# Minibinder variants against small ribosomal subunit protein eS24

The target is small ribosomal subunit protein eS24 from Ignisphaera.

Target sequence: MELEKKLGNKGKTISVSEDVSVTILDEKLNKLLKRIELELYIDHIRSGTPSRKDVQKIVASIYGVSEDRVIVKNILSHYGRGSSKAYVHIYEDISLARLVEPRYIFKRLGLEQ

Starting binder sequence: QPYYDFLNNIKKYFIEYLKKYKKYGKKIARIKVKEFYREISKSIGGKRVRRRIIRELIKVEKQ

The two are predicted to dock like this:
């Protein structure tokens, strides 16, 4: 399974820019649903909360997958900290995401893309 | 159809899961089945697809 070979980033911190870094707090392979499930910590001290599109691009770059395979589930910002937590899924096949994810995910992504 | 391929894959997985825990007796197997349903329900956010999958797995369990 392709996604299994892409594991190994748990605990890594990636500098995206001078002011933004991403730490992969948790990384799980869901073999049944053929997706990687991520919990991210995003430090963005001098930048505003990153958009779902920004997070999508960052994760796609880190994992070496096309952006359309990355679903940003939720971004929770911590008021006053300049940090956010994000929950992200990476699918082996995006058609599977369209089956299992709630409908509002795709309406939201379509408007943001 | 992507739905039928997905359903068939989950059913195959569930059958192997049932075989794995059958050797520990019916009571423990039932507990593991409930755990499997819980994990599936948490993993599938779409309510309609979630209900349909659980119904199909119950049919497999009862066979």
């Amino acid at each position: 399974m392709e996604l299994e070979k892409k594991l190994g980033n748990k605990g890594k911190t990636i500098s995206v820019s001078e002011d933004v870094s991403v730490t992969i707090l948790d990384e799980k392979l869901n073999k049944l649903l053929k997706r990687i499930e991520l919990e991210l910590y995003i430090d963005h001290i001098r930048s505003g909360t990153p958009s779902r599109k920004d997070v999508q691009k960052i994760v796609a770059s880190i994992y070496g997958v096309s952006e359309d395979r990355v679903i940003v589930k939720n971004i929770l910002s911590h008021y006053g900290r300049g940090s956010s937590k994000a929950y992200v899924h990476i699918y082996e096949d995006i058609s599977l995401a369209r089956l299992v994810e709630p409908r509002y995910i795709f309406k939201r992504l379509g408007l943001e893309q | 159809q992507p739905y039928y391929d997905f359903l068939n894959n989950i059913k195959k997985y569930f059958i192997e899961y049932l075989k794995k825990y059958k050797k520990y007796g019916k009571k423990i197997a039932r507990i593991k089945v409930k755990e499997f349903y819980r994990e599936i329900s948490k993993s599938i956010g779409g309510k309609r697809v979630r209900r349909r999958i659980i119904r199909e797995l119950i049919k497999v369990e009862k066979q």

Every structure and outcome here comes from prediction, and none has been measured.

## Round 1: Gly46Asn

Gly46Asn, in a binder loop, ranks far better than the start. The backbone hydrogen bond with target Val100 remains, and the new side chain packs against that same residue, which plausibly explains the gain. Elsewhere, binder Ser43 gains a hydrogen bond to target Asn30, while binder Arg48 nears the like charge of target Arg103. The mutation is carried forward.

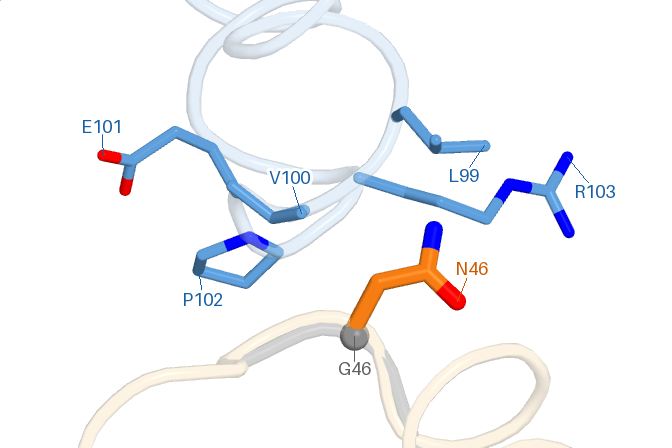
Gly46Asn, with the old residue in gray, the new side chain in orange and target Leu99 through Arg103 in blue. Each close-up shows one of several predicted models, with close polar atoms joined by dashes; the text goes by what most predictions agree on, which may be fewer bonds.

## Round 2: Tyr13Phe + Ile44Tyr

Tyr13Phe + Ile44Tyr scores far below the best design so far and is dropped. Beforehand, binder Tyr13 rests on target Leu32, and binder Ile44 on target Leu33 and Val100. The variant cannot be placed reliably on the target, so there are no new contacts to read, and this round cannot separate the two mutations.

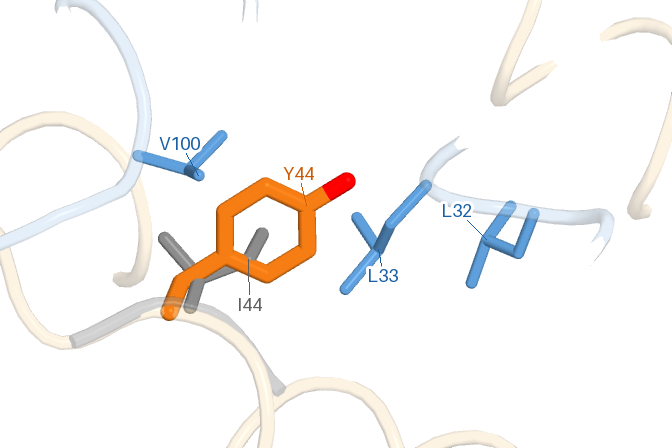
Ile44Tyr beside target Leu32, Leu33 and Val100.

## Round 3: Ile10Phe + Tyr13Leu + Ser43Ile + Gly45Tyr

With Ile10Phe + Tyr13Leu + Ser43Ile + Gly45Tyr, predicted affinity falls sharply, and no dependable binding arrangement emerges. The first two mutations reshape side chains that cover target Leu32. Ser43Ile removes the hydroxyl that bonds to target Asn30, and Gly45Tyr puts a ring where the loop meets target Val100. Any of these could contribute, and none is kept.

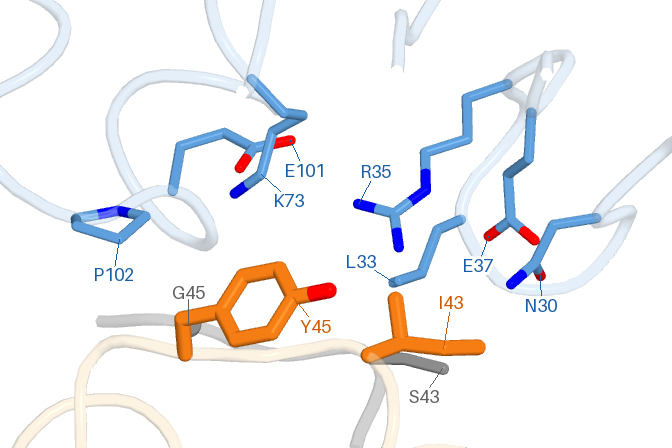
Ser43Ile and Gly45Tyr among target Asn30, Leu33, Arg35 and Pro102.

## Round 4: Gly45Leu

Gly45Leu is predicted to destabilize the complex greatly. Leucine keeps the loop's backbone hydrogen bond with target Val100 and adds packing against target Lys73 and Pro102, so the contacts do not explain the loss. Perhaps the loop needs a backbone shape that glycine adopts more easily than other residues. Glycine stays.

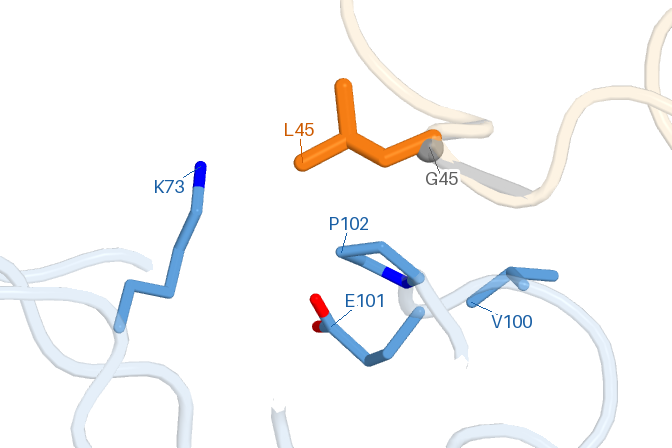
Gly45Leu with target Lys73, Val100, Glu101 and Pro102.

## Round 5: Tyr13Ala + Lys42Arg

Predicted affinity rises with Tyr13Ala + Lys42Arg, which becomes the best design so far. Alanine in the first helix only grazes target Leu32, where tyrosine packed. In the second helix, a lysine with no lasting target contact gives way to an arginine that forms a salt bridge with target Glu37, though close to the positive target residues Lys28 and Arg35. Binder Glu39 also pairs with target Lys28. The salt bridges may outweigh the lost packing, but neither mutation is tested alone.

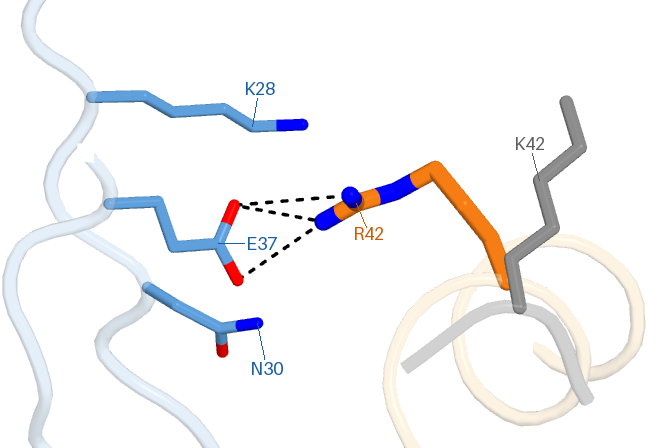
Lys42Arg near target Lys28, Asn30 and Glu37.

## Round 6: Pro2Ile + Tyr3Phe + Gly45Asn + Asn46Asp

Pro2Ile + Tyr3Phe + Gly45Asn + Asn46Asp ranks far worse and is set aside. The first-helix mutations change little around target Leu99. Binder Asn45 adds a hydrogen bond to target Glu101 and touches target Pro102, and binder Val49 reaches target Leu99. However, binder Asp46 does not pack against target Val100, and binder Ile44 leaves target Leu33. The added contacts may come at the cost of a well-seated loop.

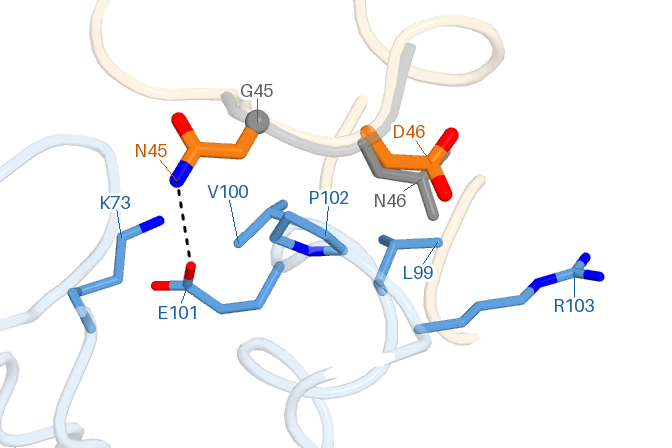
Gly45Asn and Asn46Asp alongside target Val100, Glu101 and Pro102.

## Round 7: Gly45Met

Gly45Met scores below the best design so far and is not kept. Like leucine, methionine preserves the backbone bond with target Val100 and lies against target Pro102. Extra packing again brings no benefit, which supports the idea that the loop prefers no side chain here.

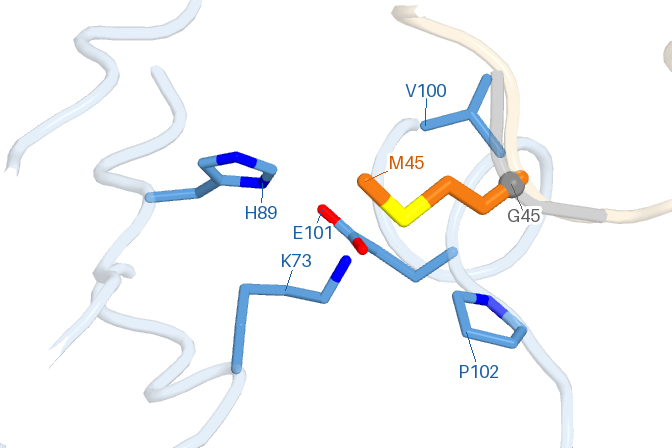
Gly45Met with target Lys73, His89, Val100 and Pro102.

## Round 8: Phe6Leu + Ala13Tyr + Ile31Glu + Lys62Glu

Phe6Leu + Ala13Tyr + Ile31Glu + Lys62Glu is predicted to stabilize the complex, and all four are carried forward. The smaller binder Leu6 still meets target Leu33, Leu96 and Leu99, but no longer Val100. The restored binder Tyr13 covers target Lys31 and Leu32. Along the same helix, binder Pro2 settles on target Ser95, and binder Asn9 hydrogen-bonds to the backbone of target Lys31 and Leu32.

Neither new glutamate holds a target contact, and the salt bridge from binder Glu39 to target Lys28 disappears. A better-seated first helix is a reasonable inference, although no single mutation can take the credit.

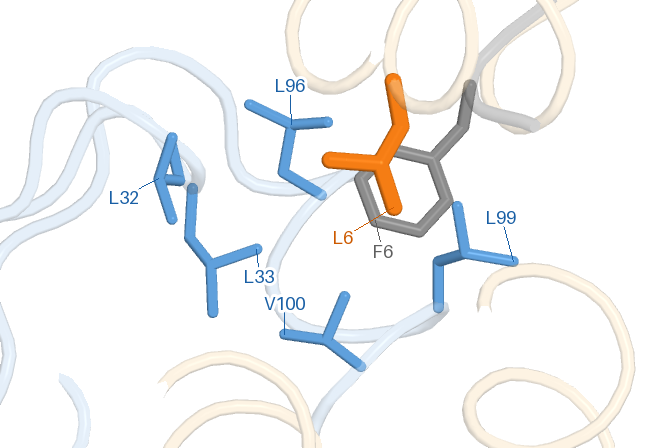
Phe6Leu among target Leu32, Leu33, Leu96, Leu99 and Val100.

## Round 9: Tyr13Gln

Predicted affinity falls with Tyr13Gln, so tyrosine stays. Glutamine still touches target Leu32 but trades packing on target Lys31 for a hydrogen bond to its backbone, which binder Asn9 loses. Binder Pro2 and Leu6 also slip from target Ser95 and Leu33, respectively. The broad ring may position this helix better than a flexible amide does.

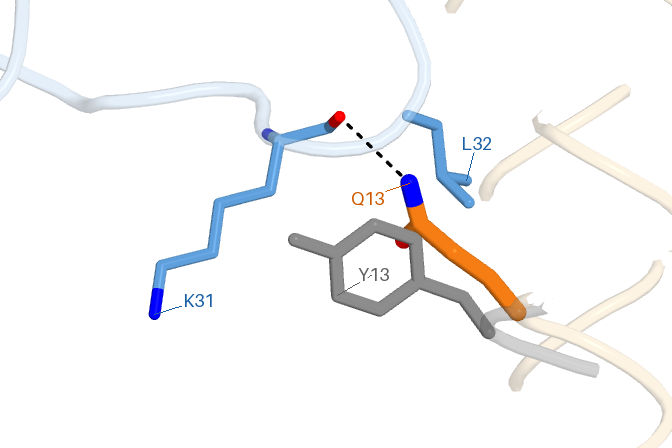
Tyr13Gln next to target Lys31 and Leu32.

## Round 10: Ser43Asp + Gly45Phe

Ser43Asp + Gly45Phe ranks worse and is dropped. Aspartate gains a salt bridge with target Arg35, but loses serine's backbone hydrogen bond to it and sits near the negative target Glu37. Phenylalanine leans on target Pro102, while binder Tyr3 and Leu6 lose target Leu99 and Leu96, respectively. Charge repulsion, the loss of glycine or both could be responsible.

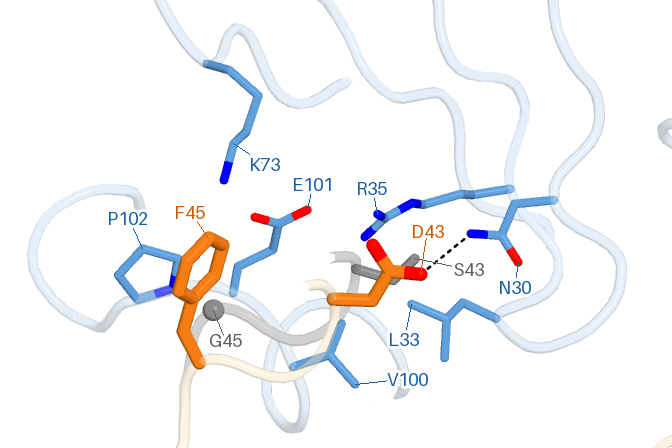
Ser43Asp and Gly45Phe with target Asn30, Arg35, Val100 and Pro102.

## Round 11: Phe36Trp + Gly45Asn + Asn46Phe + Val49Leu

Phe36Trp + Gly45Asn + Asn46Phe + Val49Leu scores far below the best design so far, which stands. Binder Trp36 and Leu49 keep their predecessors' partners, target Leu32 and Leu99. Binder Phe46 lies against target Val100 and Glu101, but neither mutated loop position retains its backbone bond to target Val100. Losing that anchor is a likely cause.

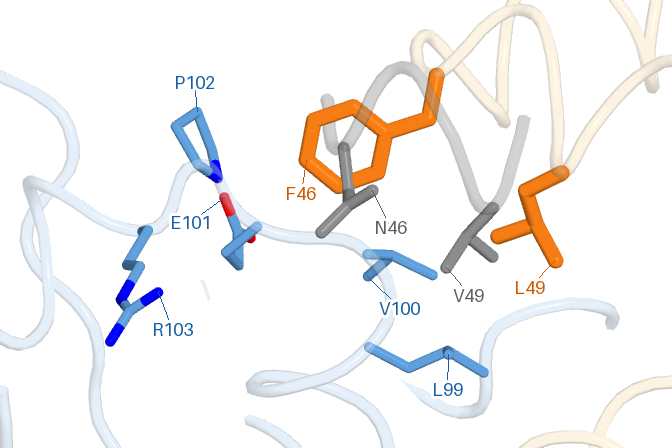
Asn46Phe and Val49Leu beside target Leu99 through Arg103.

## Round 12: Val49Ile

Val49Ile leaves predicted affinity about the same. Both branched side chains reach from the third helix to target Leu99, so the extra carbon seems tolerated without being useful. Valine is retained.

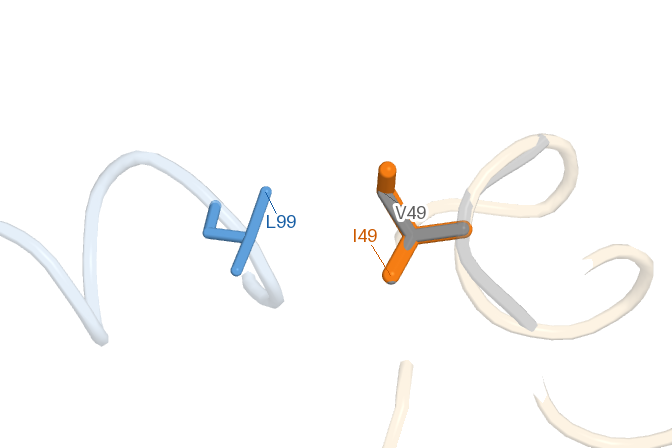
Val49Ile with target Leu99.

## Round 13: Asn46Val

Asn46Val ranks about level with the best design so far and is not adopted. Valine packs against target Val100 without the backbone hydrogen bond, and binder Tyr3 loses target Leu99. Together with round 1, this suggests that a modest side chain against target Val100 matters more than the amide itself.

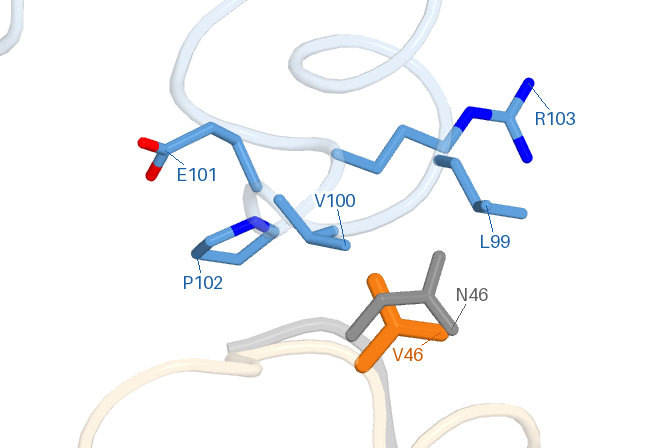
Asn46Val near target Leu99 through Arg103.

## Round 14: Ile40Lys

Ile40Lys is predicted to destabilize the complex and is discarded. Either side chain, in the second helix, merely brushes target Leu32. The losses appear along the first helix, which gives up packing on target Ser95 and Leu96 and a hydrogen bond to target Lys31. A charge at this formerly nonpolar position may disturb how the binder's helices fit together.

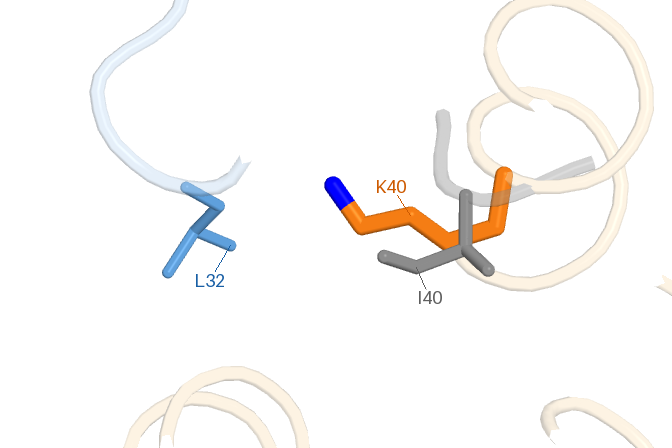
Ile40Lys beside target Leu32.

## Round 15: Leu6Trp + Asn9Trp + Gly45Val + Asn46Met

Leu6Trp + Asn9Trp + Gly45Val + Asn46Met ranks far worse, with no trustworthy model of the complex. Bulky rings replace a leucine that fits among the target's leucines and an asparagine that bonds to its backbone, while the loop loses its glycine. Crowding is plausible but cannot be traced to one mutation. None is kept.

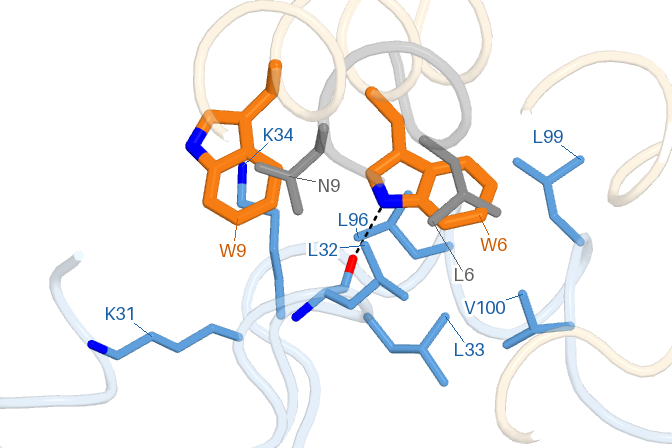
Leu6Trp and Asn9Trp among target Lys31, Leu32, Leu33, Leu96 and Leu99.

## Round 16: Ile53Val

With Ile53Val, the ranking is essentially unchanged. Neither residue at this third-helix position makes a persistent target contact, which probably explains why trimming it matters little. Isoleucine stays.

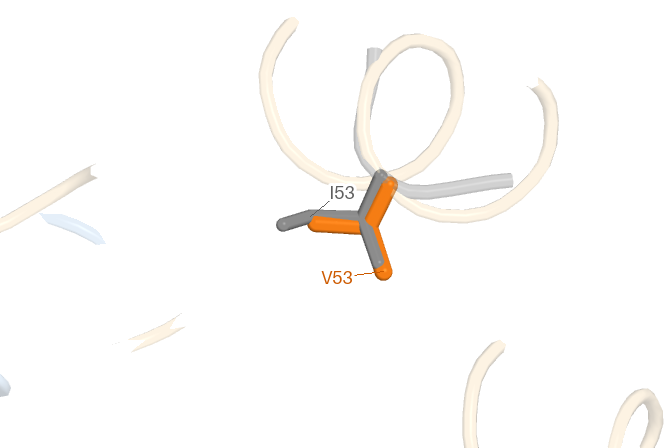
Ile53Val, with no target residue near enough to draw.

## Round 17: Ser43Gln

Ser43Gln scores below the best design so far. Glutamine keeps the hydrogen bonds to target Asn30 and Arg35 but no longer packs against target Leu33. Its neighbors suffer too: binder Arg42 loses its salt bridge with target Glu37, and binder Ile44 leaves target Val100. The longer side chain appears to unsettle the end of the second helix, and serine is retained.

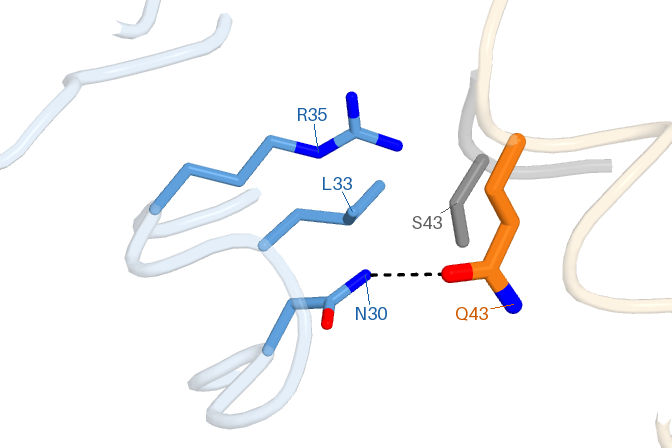
Ser43Gln with target Asn30, Leu33 and Arg35.

## Round 18: Ile10Tyr + Ser43Glu + Gly45Val + Asn46Ile

For Ile10Tyr + Ser43Glu + Gly45Val + Asn46Ile, predicted affinity falls steeply, and the set is dropped. Tyrosine adds packing on target Leu33, valine on target Pro102, and isoleucine on target Leu99 and Glu101. Glutamate pairs with target Arg35 but nears target Glu37 and loses the bond to target Asn30. Binder Tyr3 and Leu6 both leave target Leu99, and the leucine also leaves target Leu33. The new contacts seem to displace more valuable ones.

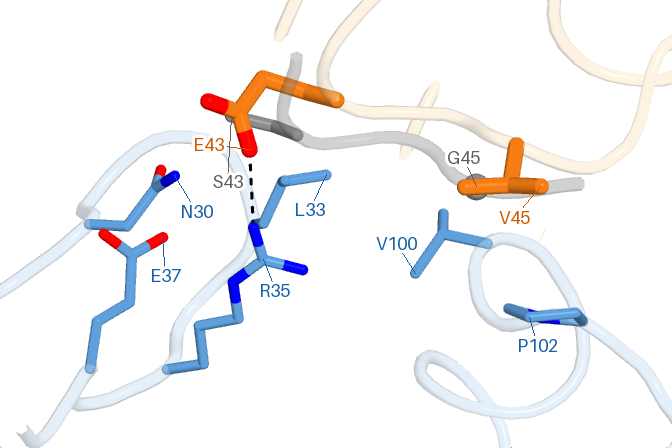
Ser43Glu and Gly45Val near target Asn30, Arg35, Glu37 and Pro102.

## Round 19: Ile44Tyr

Ile44Tyr alone is predicted to destabilize the complex severely, so isoleucine stays. It bridges target Leu33 and Val100, whereas the tyrosine variant finds no convincing placement. The ring is probably too large, or its hydroxyl too polar, for that spot. This mutation could by itself account for round 2.

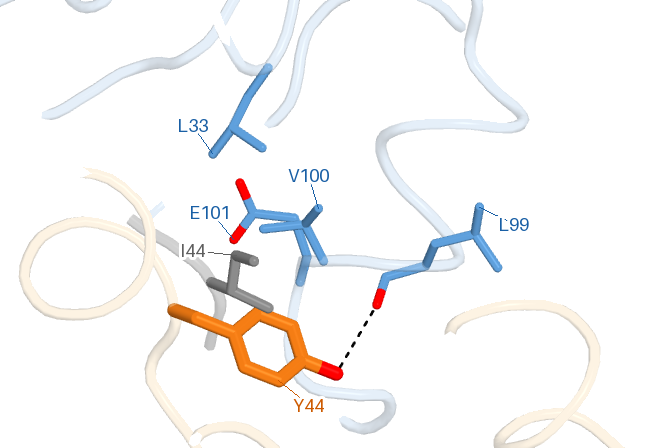
Ile44Tyr with target Leu33, Leu99, Val100 and Glu101.

## The best design and what the target favors

The overall best is the round 8 design, which ranks far better than the start and has a confidently predicted interface. It carries Phe6Leu + Ile31Glu + Lys42Arg + Gly46Asn + Lys62Glu, with binder Tyr13 back in place.

Final binder sequence: QPYYDLLNNIKKYFIEYLKKYKKYGKKIAREKVKEFYREISRSIGNKRVRRRIIRELIKVEEQ

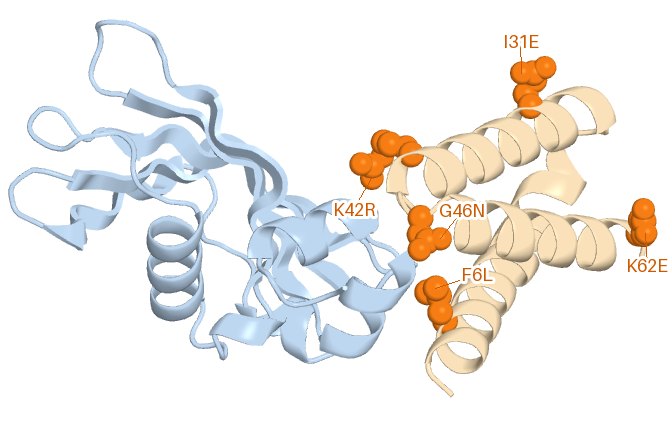
The whole final complex, with the target pale blue, the binder pale orange and side chains that differ from the start as orange spheres.

The predictions favor a binder that covers the nonpolar surface of target Leu32, Leu33, Leu96, Leu99 and Val100. On the binder, aliphatic Leu6, Ile10, Ile44 and Val49 and aromatic Tyr3, Tyr13 and Phe36 provide that cover. Polar contacts border it: binder Asn9 bonds to the target backbone, the small binder Ser43 to target Asn30, and the positive binder Arg42 pairs with target Glu37. Against target Val100, the binder loop does best with glycine at 45 and a compact side chain, asparagine or valine, at 46.

In the binder, the predictions disfavor replacing Gly45, putting tyrosine at 44, lysine at 40 or glutamine at 13, and lengthening Ser43. Acidic residues at 43 also look unpromising, though they appear only alongside other mutations. Bulk that adds a local contact tends not to pay when it disturbs the loop or the first helix.